The surface this binder covers on hydroxyacylglutathione hydrolase GloC, from a Candidatus Acetothermia bacterium, consists mostly of loops and helical segments, with aromatic side chains among polar and charged ones. The binder is a nanobody (VHH) of 125 residues.

Target sequence: MVFQVLETPGHTPGSVTFKSGGMLFTGDTLFAGSCGRTDFPGGDWRAMLASLKRLYELPGEFKVYPGHEWTTTLGDERRTNCFMRQALDEA

Starting binder: QVQLVESGGGSVQAGGSLRLSCAASGKLSNFYMVGWFRQAPGKEREGVAALLVEYDLPYYADSVKGRFTVSLDNAKNTVYLQMNSLKPEDTALYYCAAIPKGTFPSPSEEGFQYWGQGTQVTVSA

Structure prediction before any mutation:
Amino acid sequence: MVFQVLETPGHTPGSVTFKSGGMLFTGDTLFAGSCGRTDFPGGDWRAMLASLKRLYELPGEFKVYPGHEWTTTLGDERRTNCFMRQALDEA
Amino acid sequence: QVQLVESGGGSVQAGGSLRLSCAASGKLSNFYMVGWFRQAPGKEREGVAALLVEYDLPYYADSVKGRFTVSLDNAKNTVYLQMNSLKPEDTALYYCAAIPKGTFPSPSEEGFQYWGQGTQVTVSA
């Protein structure tokens, strides 16, 4: 099994997403229907938007395993997640 | 003031089914997300399922996928949790909770601002 590390800062400057096969482990960057908070020290909303856009633009479909609660798919989040859609418009 | 009232809990043997209801005092369209949480004795409360209201899009914890289904009825301002193939491990107090529109939505329980009082589900072996 091979993991690719994607830099996805925003919640923290060092936040990453692990990508392996058809899976994304998104930590505190992308959640089902939401994204990580950026109002703590080290948080950066513009970085979060850029990170969400990077995830949006990944080719193909992925199961998404956030750091909290429910799992989702990248396809569902591309269609419905207001923060991912905002990232396309602003990032 | 938003109120959420759960119902439909009870006792059932393993393999059985129950449907929980969460009746809201206002329109479901005023919510961004409605979620179901549960807490067993001596354990922390955990998320079970949620519904992104605008899109009628369900989310599930892995432990309940394929067994539980969340849905809504806008006419009755009610969200349902259909629980099939119940296991003793599903025994818990089940809570309905909601995230209102107009706030930053966090899927953790801290982001859910409105909570019901809970309905007990007991699954015997």
């Amino acid at each position: 099994m091979v993991f690719q590390v994607l830099e996805t800062p925003g919640h923290t400057p060092g936040s990453v997403t692990f990508k392996s096969g058809g899976m994304l482990f998104t930590g505190d960057t992308l959640f089902a229907g939401s994204c990580g908070r950026t109002d703590f020290p080290g948080g950066d909303w513009r970085a979060m938007l850029a990170s969400l856009k990077r995830l949006y633009e990944l080719p193909g479909e992925f199961k998404v395993y956030p750091g909290h609660e429910w799992t989702t798919t990248l396809g569902d989040e591309r269609r419905t997640n207001c923060f991912m859609r905002q990232a396309l418009d602003e990032a | 003031q938003v109120q959420l009232v759960e119902s439909g809990g009870g006792s059932v043997q393993a393999g059985g089914s129950l449907r929980l209801s969460c009746a809201a005092s206002g329109k479901l369209s005023n919510f961004y997300m409605v979620g179901w949480f549960r807490q067993a004795p001596g354990k922390e409360r955990e998320g079970v399922a949620a519904l992104l209201v605008e899109y009628d899009l369900p989310y599930y914890a892995d432990s309940v996928k394929g067994r539980f289904t969340v849905s809504l009825d806008n006419a009755k301002n009610t969200v349902y949790l259909q629980m099939n193939s119940l296991k003793p491990e599903d025994t818990a107090l089940y809570y309905c909770a909601a995230i209102p529109k107009g706030t930053f939505p966090s899927p953790s329980e801290e982001g859910f601002q409105y909570w019901g009082q809970g309905t007990q589900v007991t699954v015997s072996a």

All structures and binding effects described here are computed predictions, not measurements. Numbering runs sequentially along each chain, without an antibody scheme. Replaced residues belong to the binder, and the residues they touch belong to the target.

The first design changes Ala50 to Asp and Tyr55 to Leu in CDR2, where they rest against target Trp70 and Thr80, respectively. The variant is predicted to bind far less strongly than the start, and no reliable complex emerges. Burying a charge beside tryptophan may be costly, though either replacement could be responsible.

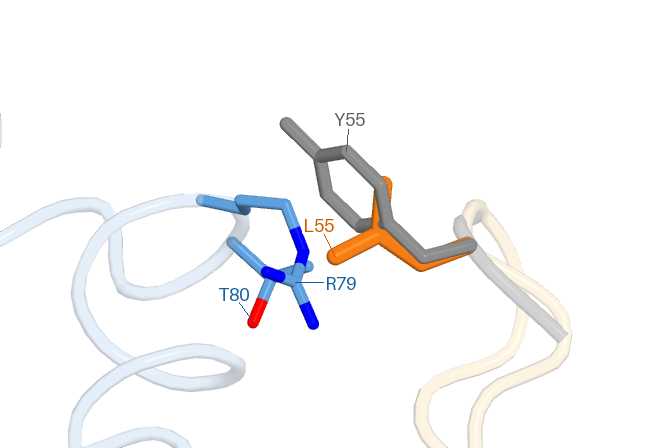
Tyr55 to Leu, overlaid on the earlier pose near target Arg79 and Thr80, with the old side chain gray, the new orange and target residues blue. In every panel, a dashed line is a polar contact in that particular model; the discussion ignores those that don't recur across predictions.

In CDR3, Phe104 to Lys comes with Glu109 to Arg. Phe104 lies against target Cys35 and Phe83, while Glu109 has no consistent partner. Given these replacements, the model expects improved binding, and this becomes the running best. Lys104 meets target Trp45 and Phe83, and Arg109 forms a salt bridge with Glu69. Matching that negative charge plausibly helps.

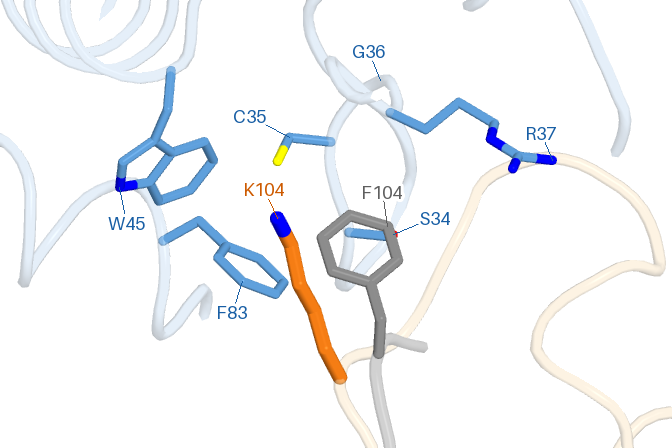
Phe104 to Lys, with target Cys35, Trp45 and Phe83.

Tyr55 to Leu is paired with Pro107 to Val. Tyr55 touches target Thr80 and hydrogen-bonds to Arg85, and Pro107, in CDR3, sits against Phe31. The computed verdict is a badly impaired binder. Leu55 keeps only the Thr80 contact, and Val107 finds no lasting partner. Losing a hydroxyl and loosening the loop may both matter.

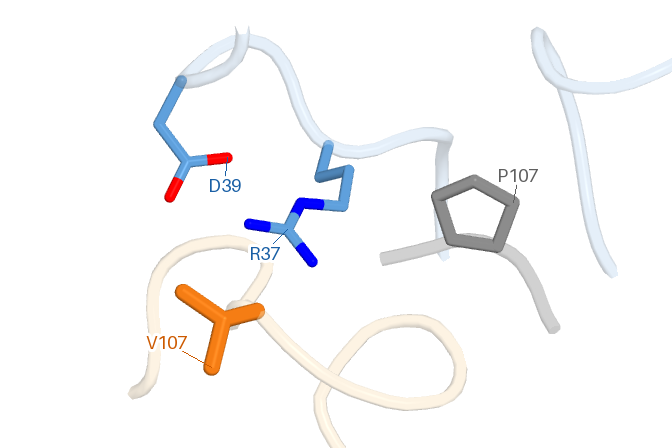
Pro107 to Val near target Arg37 and Asp39, with the old binder overlaid on the new pose.

Leu52 to His, in CDR2, accompanies Ser108 to Gly, in CDR3. Leu52 grazes target Thr80, and Ser108 makes no stable contact. The predicted outcome is a gain in binding, so both are carried forward. His52 settles against Thr80 and hydrogen-bonds to its backbone, which a leucine side chain cannot do. Gly108 brushes target Phe31 and Ser34, and may let the loop turn more easily.

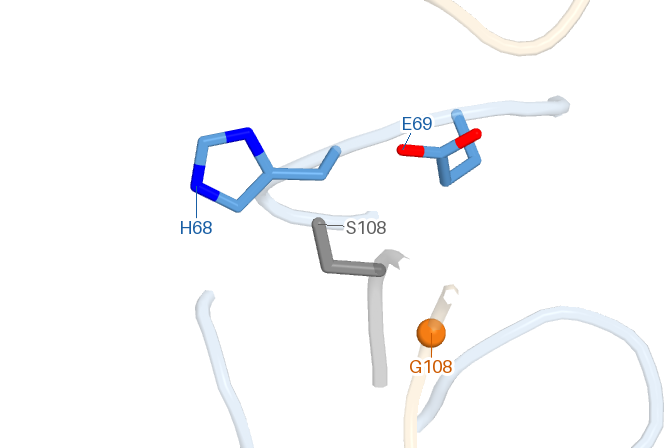
Ser108 to Gly, with target His68 and Glu69.

Next come Tyr55 to Ser and Phe112 to His. Tyr55 engages target Thr80 and Arg85, while Phe112, in CDR3, leans on Trp70. I'd call this pair a heavy loser for predicted binding. The binder cannot be placed with confidence, perhaps because both positions give up nonpolar surface.

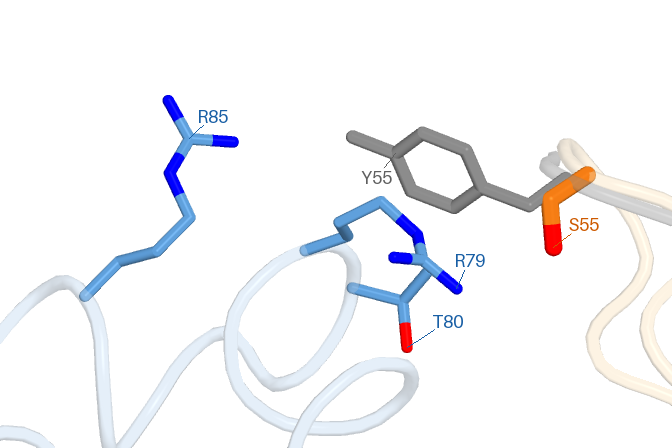
Tyr55 to Ser, with target Arg79, Thr80 and Arg85.

Tyr32 to Gly, in CDR1, joins Ser106 to Thr, in CDR3. Tyr32 lies against target Gly33 and Cys82 and hydrogen-bonds to both backbones, whereas Ser106 skims Ser34. In the model, this variant seems to bind less strongly than the running best. Neither new residue holds a contact, and the missing tyrosine is the likelier cause.

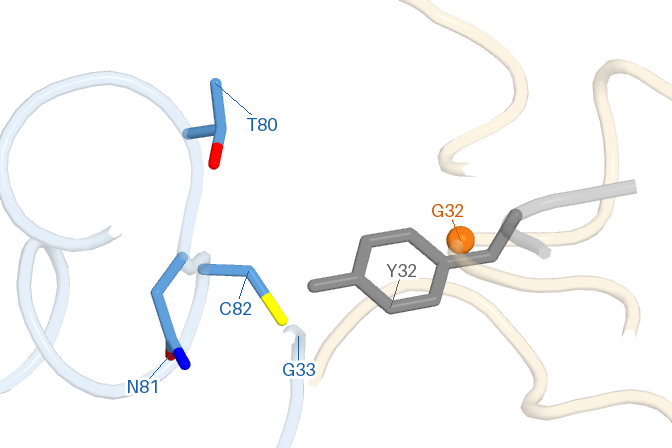
Tyr32 to Gly, with target Gly33 and Cys82.

Another design changes Tyr32 to Asn and Tyr59 to His. Tyr32 spans target Gly33 and Cys82, and Tyr59, in CDR2, covers Ala32, Trp70 and Thr72. Given this pair, the model expects diminished binding. Asn32 retains only the hydrogen bond to Gly33, and His59 loses Thr72. The smaller side chains probably lack the reach to serve every partner.

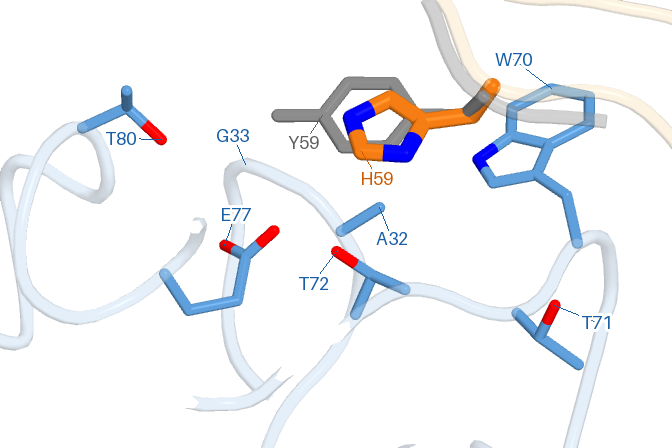
Tyr59 to His, with target Ala32, Trp70 and Thr72.

Tyr32 to His is tried with Leu57 to Ala. Tyr32 bonds to target Gly33 and Cys82, while Leu57, in CDR2, rests on Asp76 and Thr80. The predicted verdict is a severely impaired binder. His32 just reaches Gly33, Ala57 holds no contact, and binder His52 and Tyr55 lose their hydrogen bonds. This suggests that contacts around target Thr80 support one another.

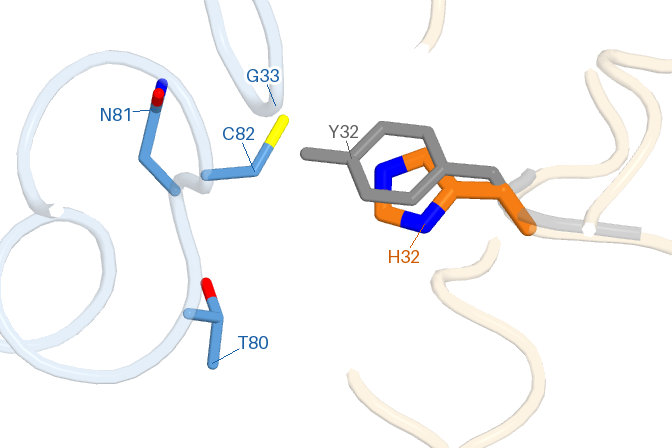
Tyr32 to His, with target Gly33, Thr80 and Cys82.

Tyr55 to Gly and Phe112 to His alter the ring beside target Thr80 and Arg85 and the ring against Trp70. The computed outcome is a large loss of binding, with no dependable bound arrangement. Glycine offers no side chain and histidine is more polar than phenylalanine, so packing may suffer at both sites.

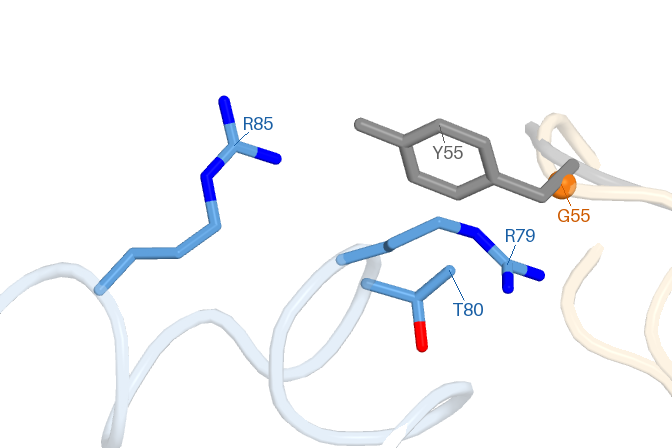
Tyr55 to Gly, overlaid on the earlier pose near target Thr80 and Arg85.

Tyr32 to Met comes with Tyr55 to Phe. The first tyrosine hydrogen-bonds to target Gly33 and Cys82, the second to Arg85. I'd call the combination a loser for modelled binding. Met32 only grazes Gly33, and Phe55 stays against Thr80 without bonding to Arg85. Nonpolar bulk apparently cannot stand in for both tyrosines.

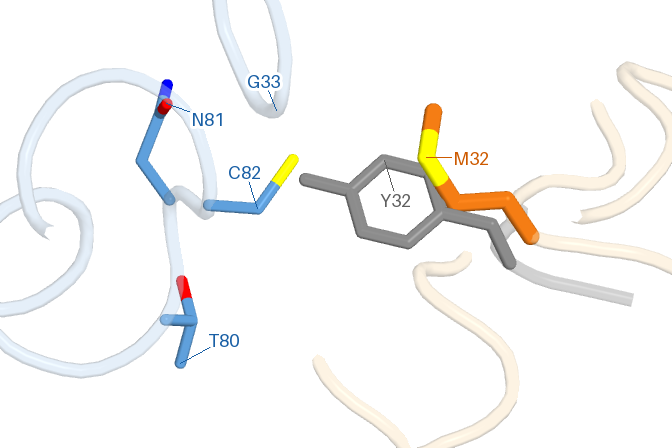
Tyr32 to Met, with target Gly33 and Cys82.

Pro107 to Ser is combined with Arg109 to Ser. In the running best, Pro107 sits against target Cys35 and Arg37, and Arg109 pairs with Glu69. The prediction suggests that this variant binds less strongly. Ser107 touches target Phe31, while Ser109 scarcely reaches Glu69. The lost salt bridge and a more flexible loop are both plausible causes.

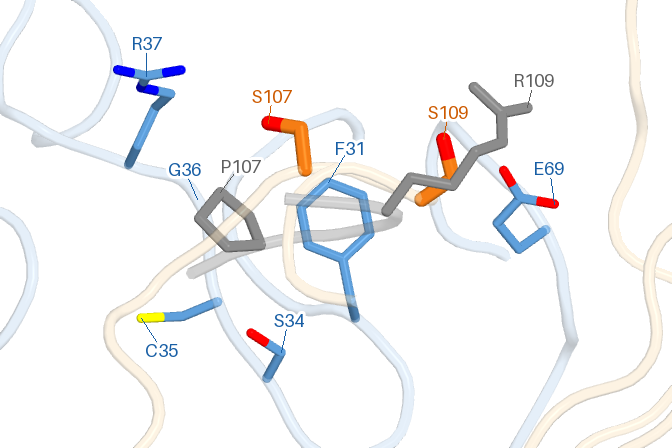
Pro107 to Ser and Arg109 to Ser, with target Phe31, Cys35, Arg37 and Glu69.

Pro107 to Ile and Phe112 to Tyr change the proline against target Cys35 and Arg37 and the ring on Trp70. Given both, the model expects greatly diminished binding. Tyr112 still meets Trp70, but Ile107 only brushes Arg37. Binder Tyr32, Leu57 and Tyr60 also lose contacts, so the disturbance may spread beyond CDR3.

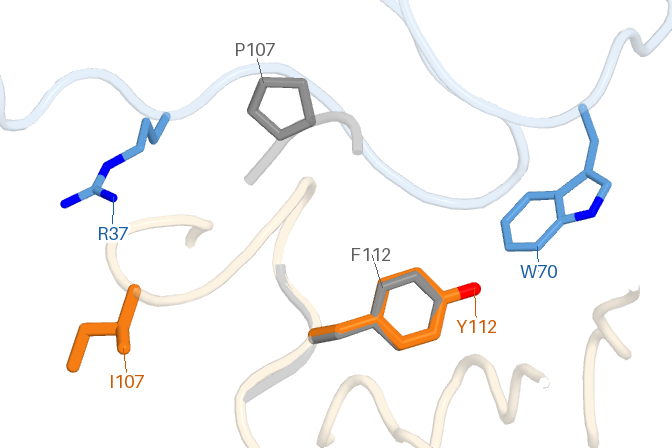
Pro107 to Ile and Phe112 to Tyr near target Arg37 and Trp70, with the old binder overlaid on the new pose.

Tyr32 to Ala accompanies Pro107 to Ser. The tyrosine contacts target Gly33 and Cys82, the proline Cys35 and Arg37. The computed verdict is an impaired binder. Ala32 has no regular partner and Ser107 merely skims Arg37, so both replacements probably cost some fit.

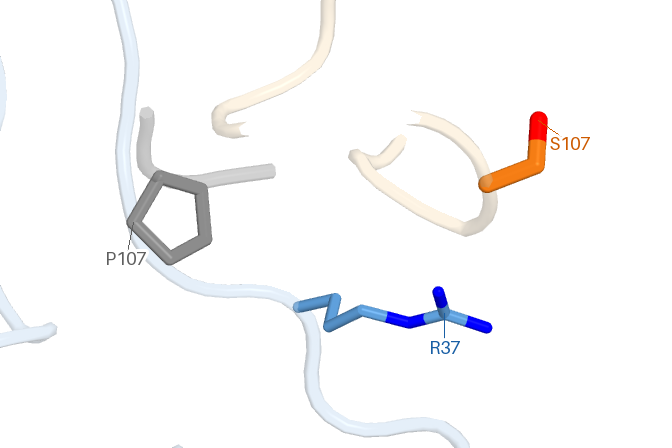
Pro107 to Ser near target Arg37, with the old binder overlaid on the new pose.

Pro107 to Leu is made alone, at the contact with target Cys35 and Arg37. The predicted outcome is a loss of binding. Leu107 hardly touches Arg37, and binder Tyr55 loses its bond to target Arg85. Proline's compact ring, which restrains the backbone, seems to matter more than hydrophobic size.

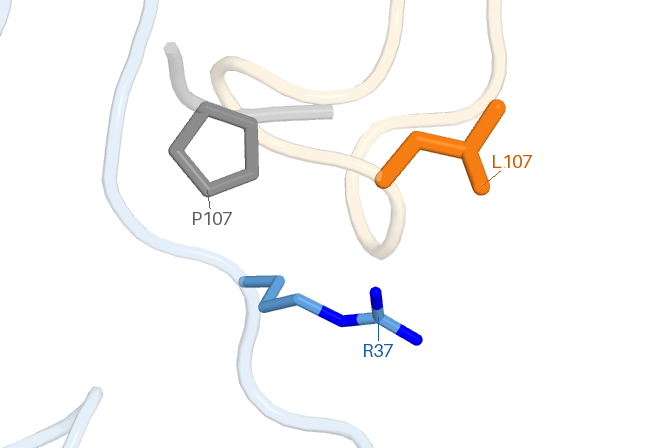
Pro107 to Leu near target Arg37, with the old binder overlaid on the new pose.

Gly108 to Ser restores the starting residue where glycine lightly touches target Phe31 and Ser34. I'd call it a loser for predicted binding. Serine makes the same faint contacts, so these do not explain the result. The reversal does show glycine contributing in its own right, possibly through backbone angles that serine disfavors.

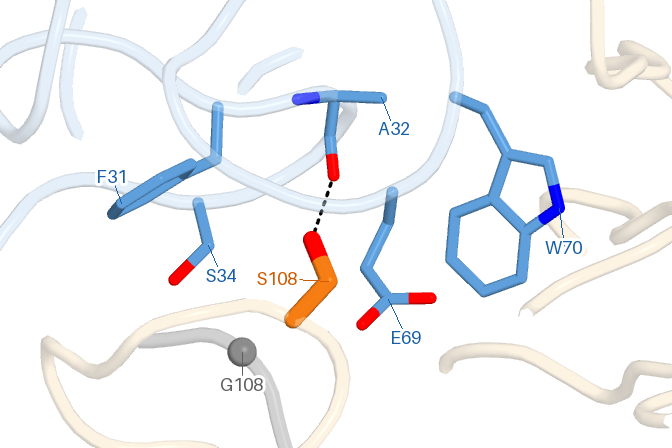
Gly108 to Ser, with target Phe31 and Ser34.

Met33 to Leu changes a CDR1 residue lying against target Gly33 and Trp70. In the model, this variant seems to bind more strongly, and it becomes the running best. Leu33 only grazes target Ala32, so direct contacts do not account for the gain. A shorter, branched side chain may seat its neighbors better.

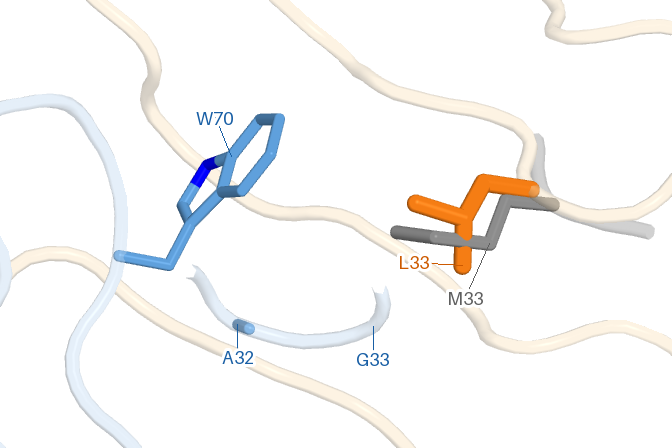
Met33 to Leu, with target Ala32, Gly33 and Trp70.

Tyr55 to Phe is paired with Tyr59 to Arg. Tyr55 meets target Thr80 and Arg85, and Tyr59 covers Ala32, Trp70 and Thr72. Given these replacements, the model expects diminished binding. Phe55 lacks the Arg85 bond, while Arg59 gives up Thr72 and gains a salt bridge to target Glu77. The new charge pair apparently does not repay the losses.

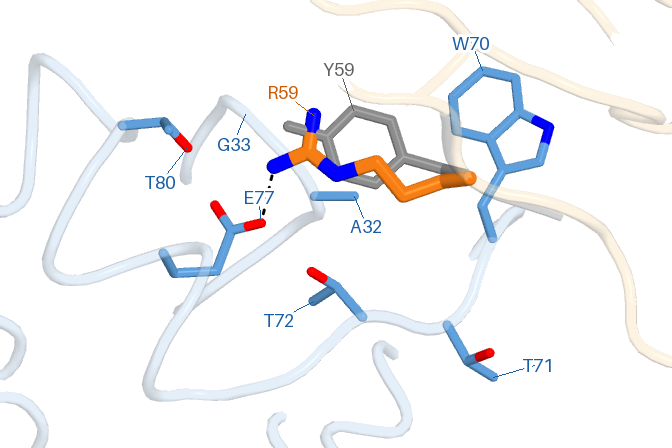
Tyr59 to Arg, with target Ala32, Trp70, Thr72 and Glu77.

Tyr32 to Val, on its own, changes the residue bonded to the backbones of target Gly33 and Cys82. The computed outcome is a loss of binding. Val32 keeps only a faint touch on Gly33, which suggests that this position needs tyrosine's length and hydroxyl.

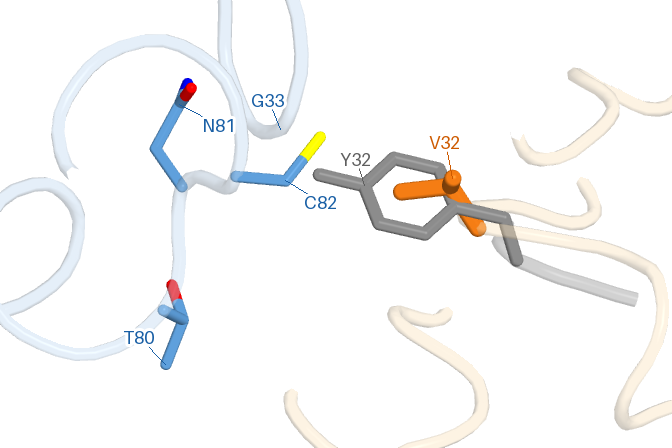
Tyr32 to Val, with target Gly33 and Cys82.

The best design overall carries Met33 to Leu, Leu52 to His, Phe104 to Lys, Ser108 to Gly and Glu109 to Arg. It is predicted to bind far better than the start, with a confidently modelled interface.

Final binder: QVQLVESGGGSVQAGGSLRLSCAASGKLSNFYLVGWFRQAPGKEREGVAALHVEYDLPYYADSVKGRFTVSLDNAKNTVYLQMNSLKPEDTALYYCAAIPKGTKPSPGREGFQYWGQGTQVTVSA

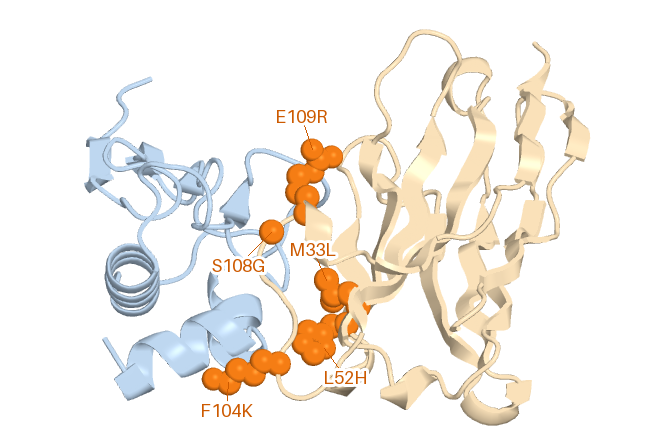
The whole final complex, with the target pale blue, the binder pale orange and side chains that differ from the start as orange spheres.

Against this target, the predictions favor tyrosines at binder positions 32, 55 and 59. Tyr32 bonds to the backbones of target Gly33 and Cys82, Tyr55 reaches Arg85, and Tyr59 covers Ala32, Trp70 and Thr72. Binder Phe37, Ala50 and Phe112 complete a nonpolar surround for target Trp70, while binder His52 and Leu57 engage target Thr80. Leucine is preferred to methionine at binder position 33.

In CDR3, the predictions favor a rigid Pro107 followed by Gly108, whose backbone bonds to target Ser34 and Cys35 in the final complex. Binder Arg109 and Glu110 supply opposite charges for target Glu69 and Arg37.

The models argue against shortening Tyr32, replacing Pro107 or restoring serine at 108, each tested alone. Evidence from paired replacements, which is less certain, also discourages removing the hydroxyl of Tyr55, trimming Leu57, or putting charged or more polar side chains against target Trp70.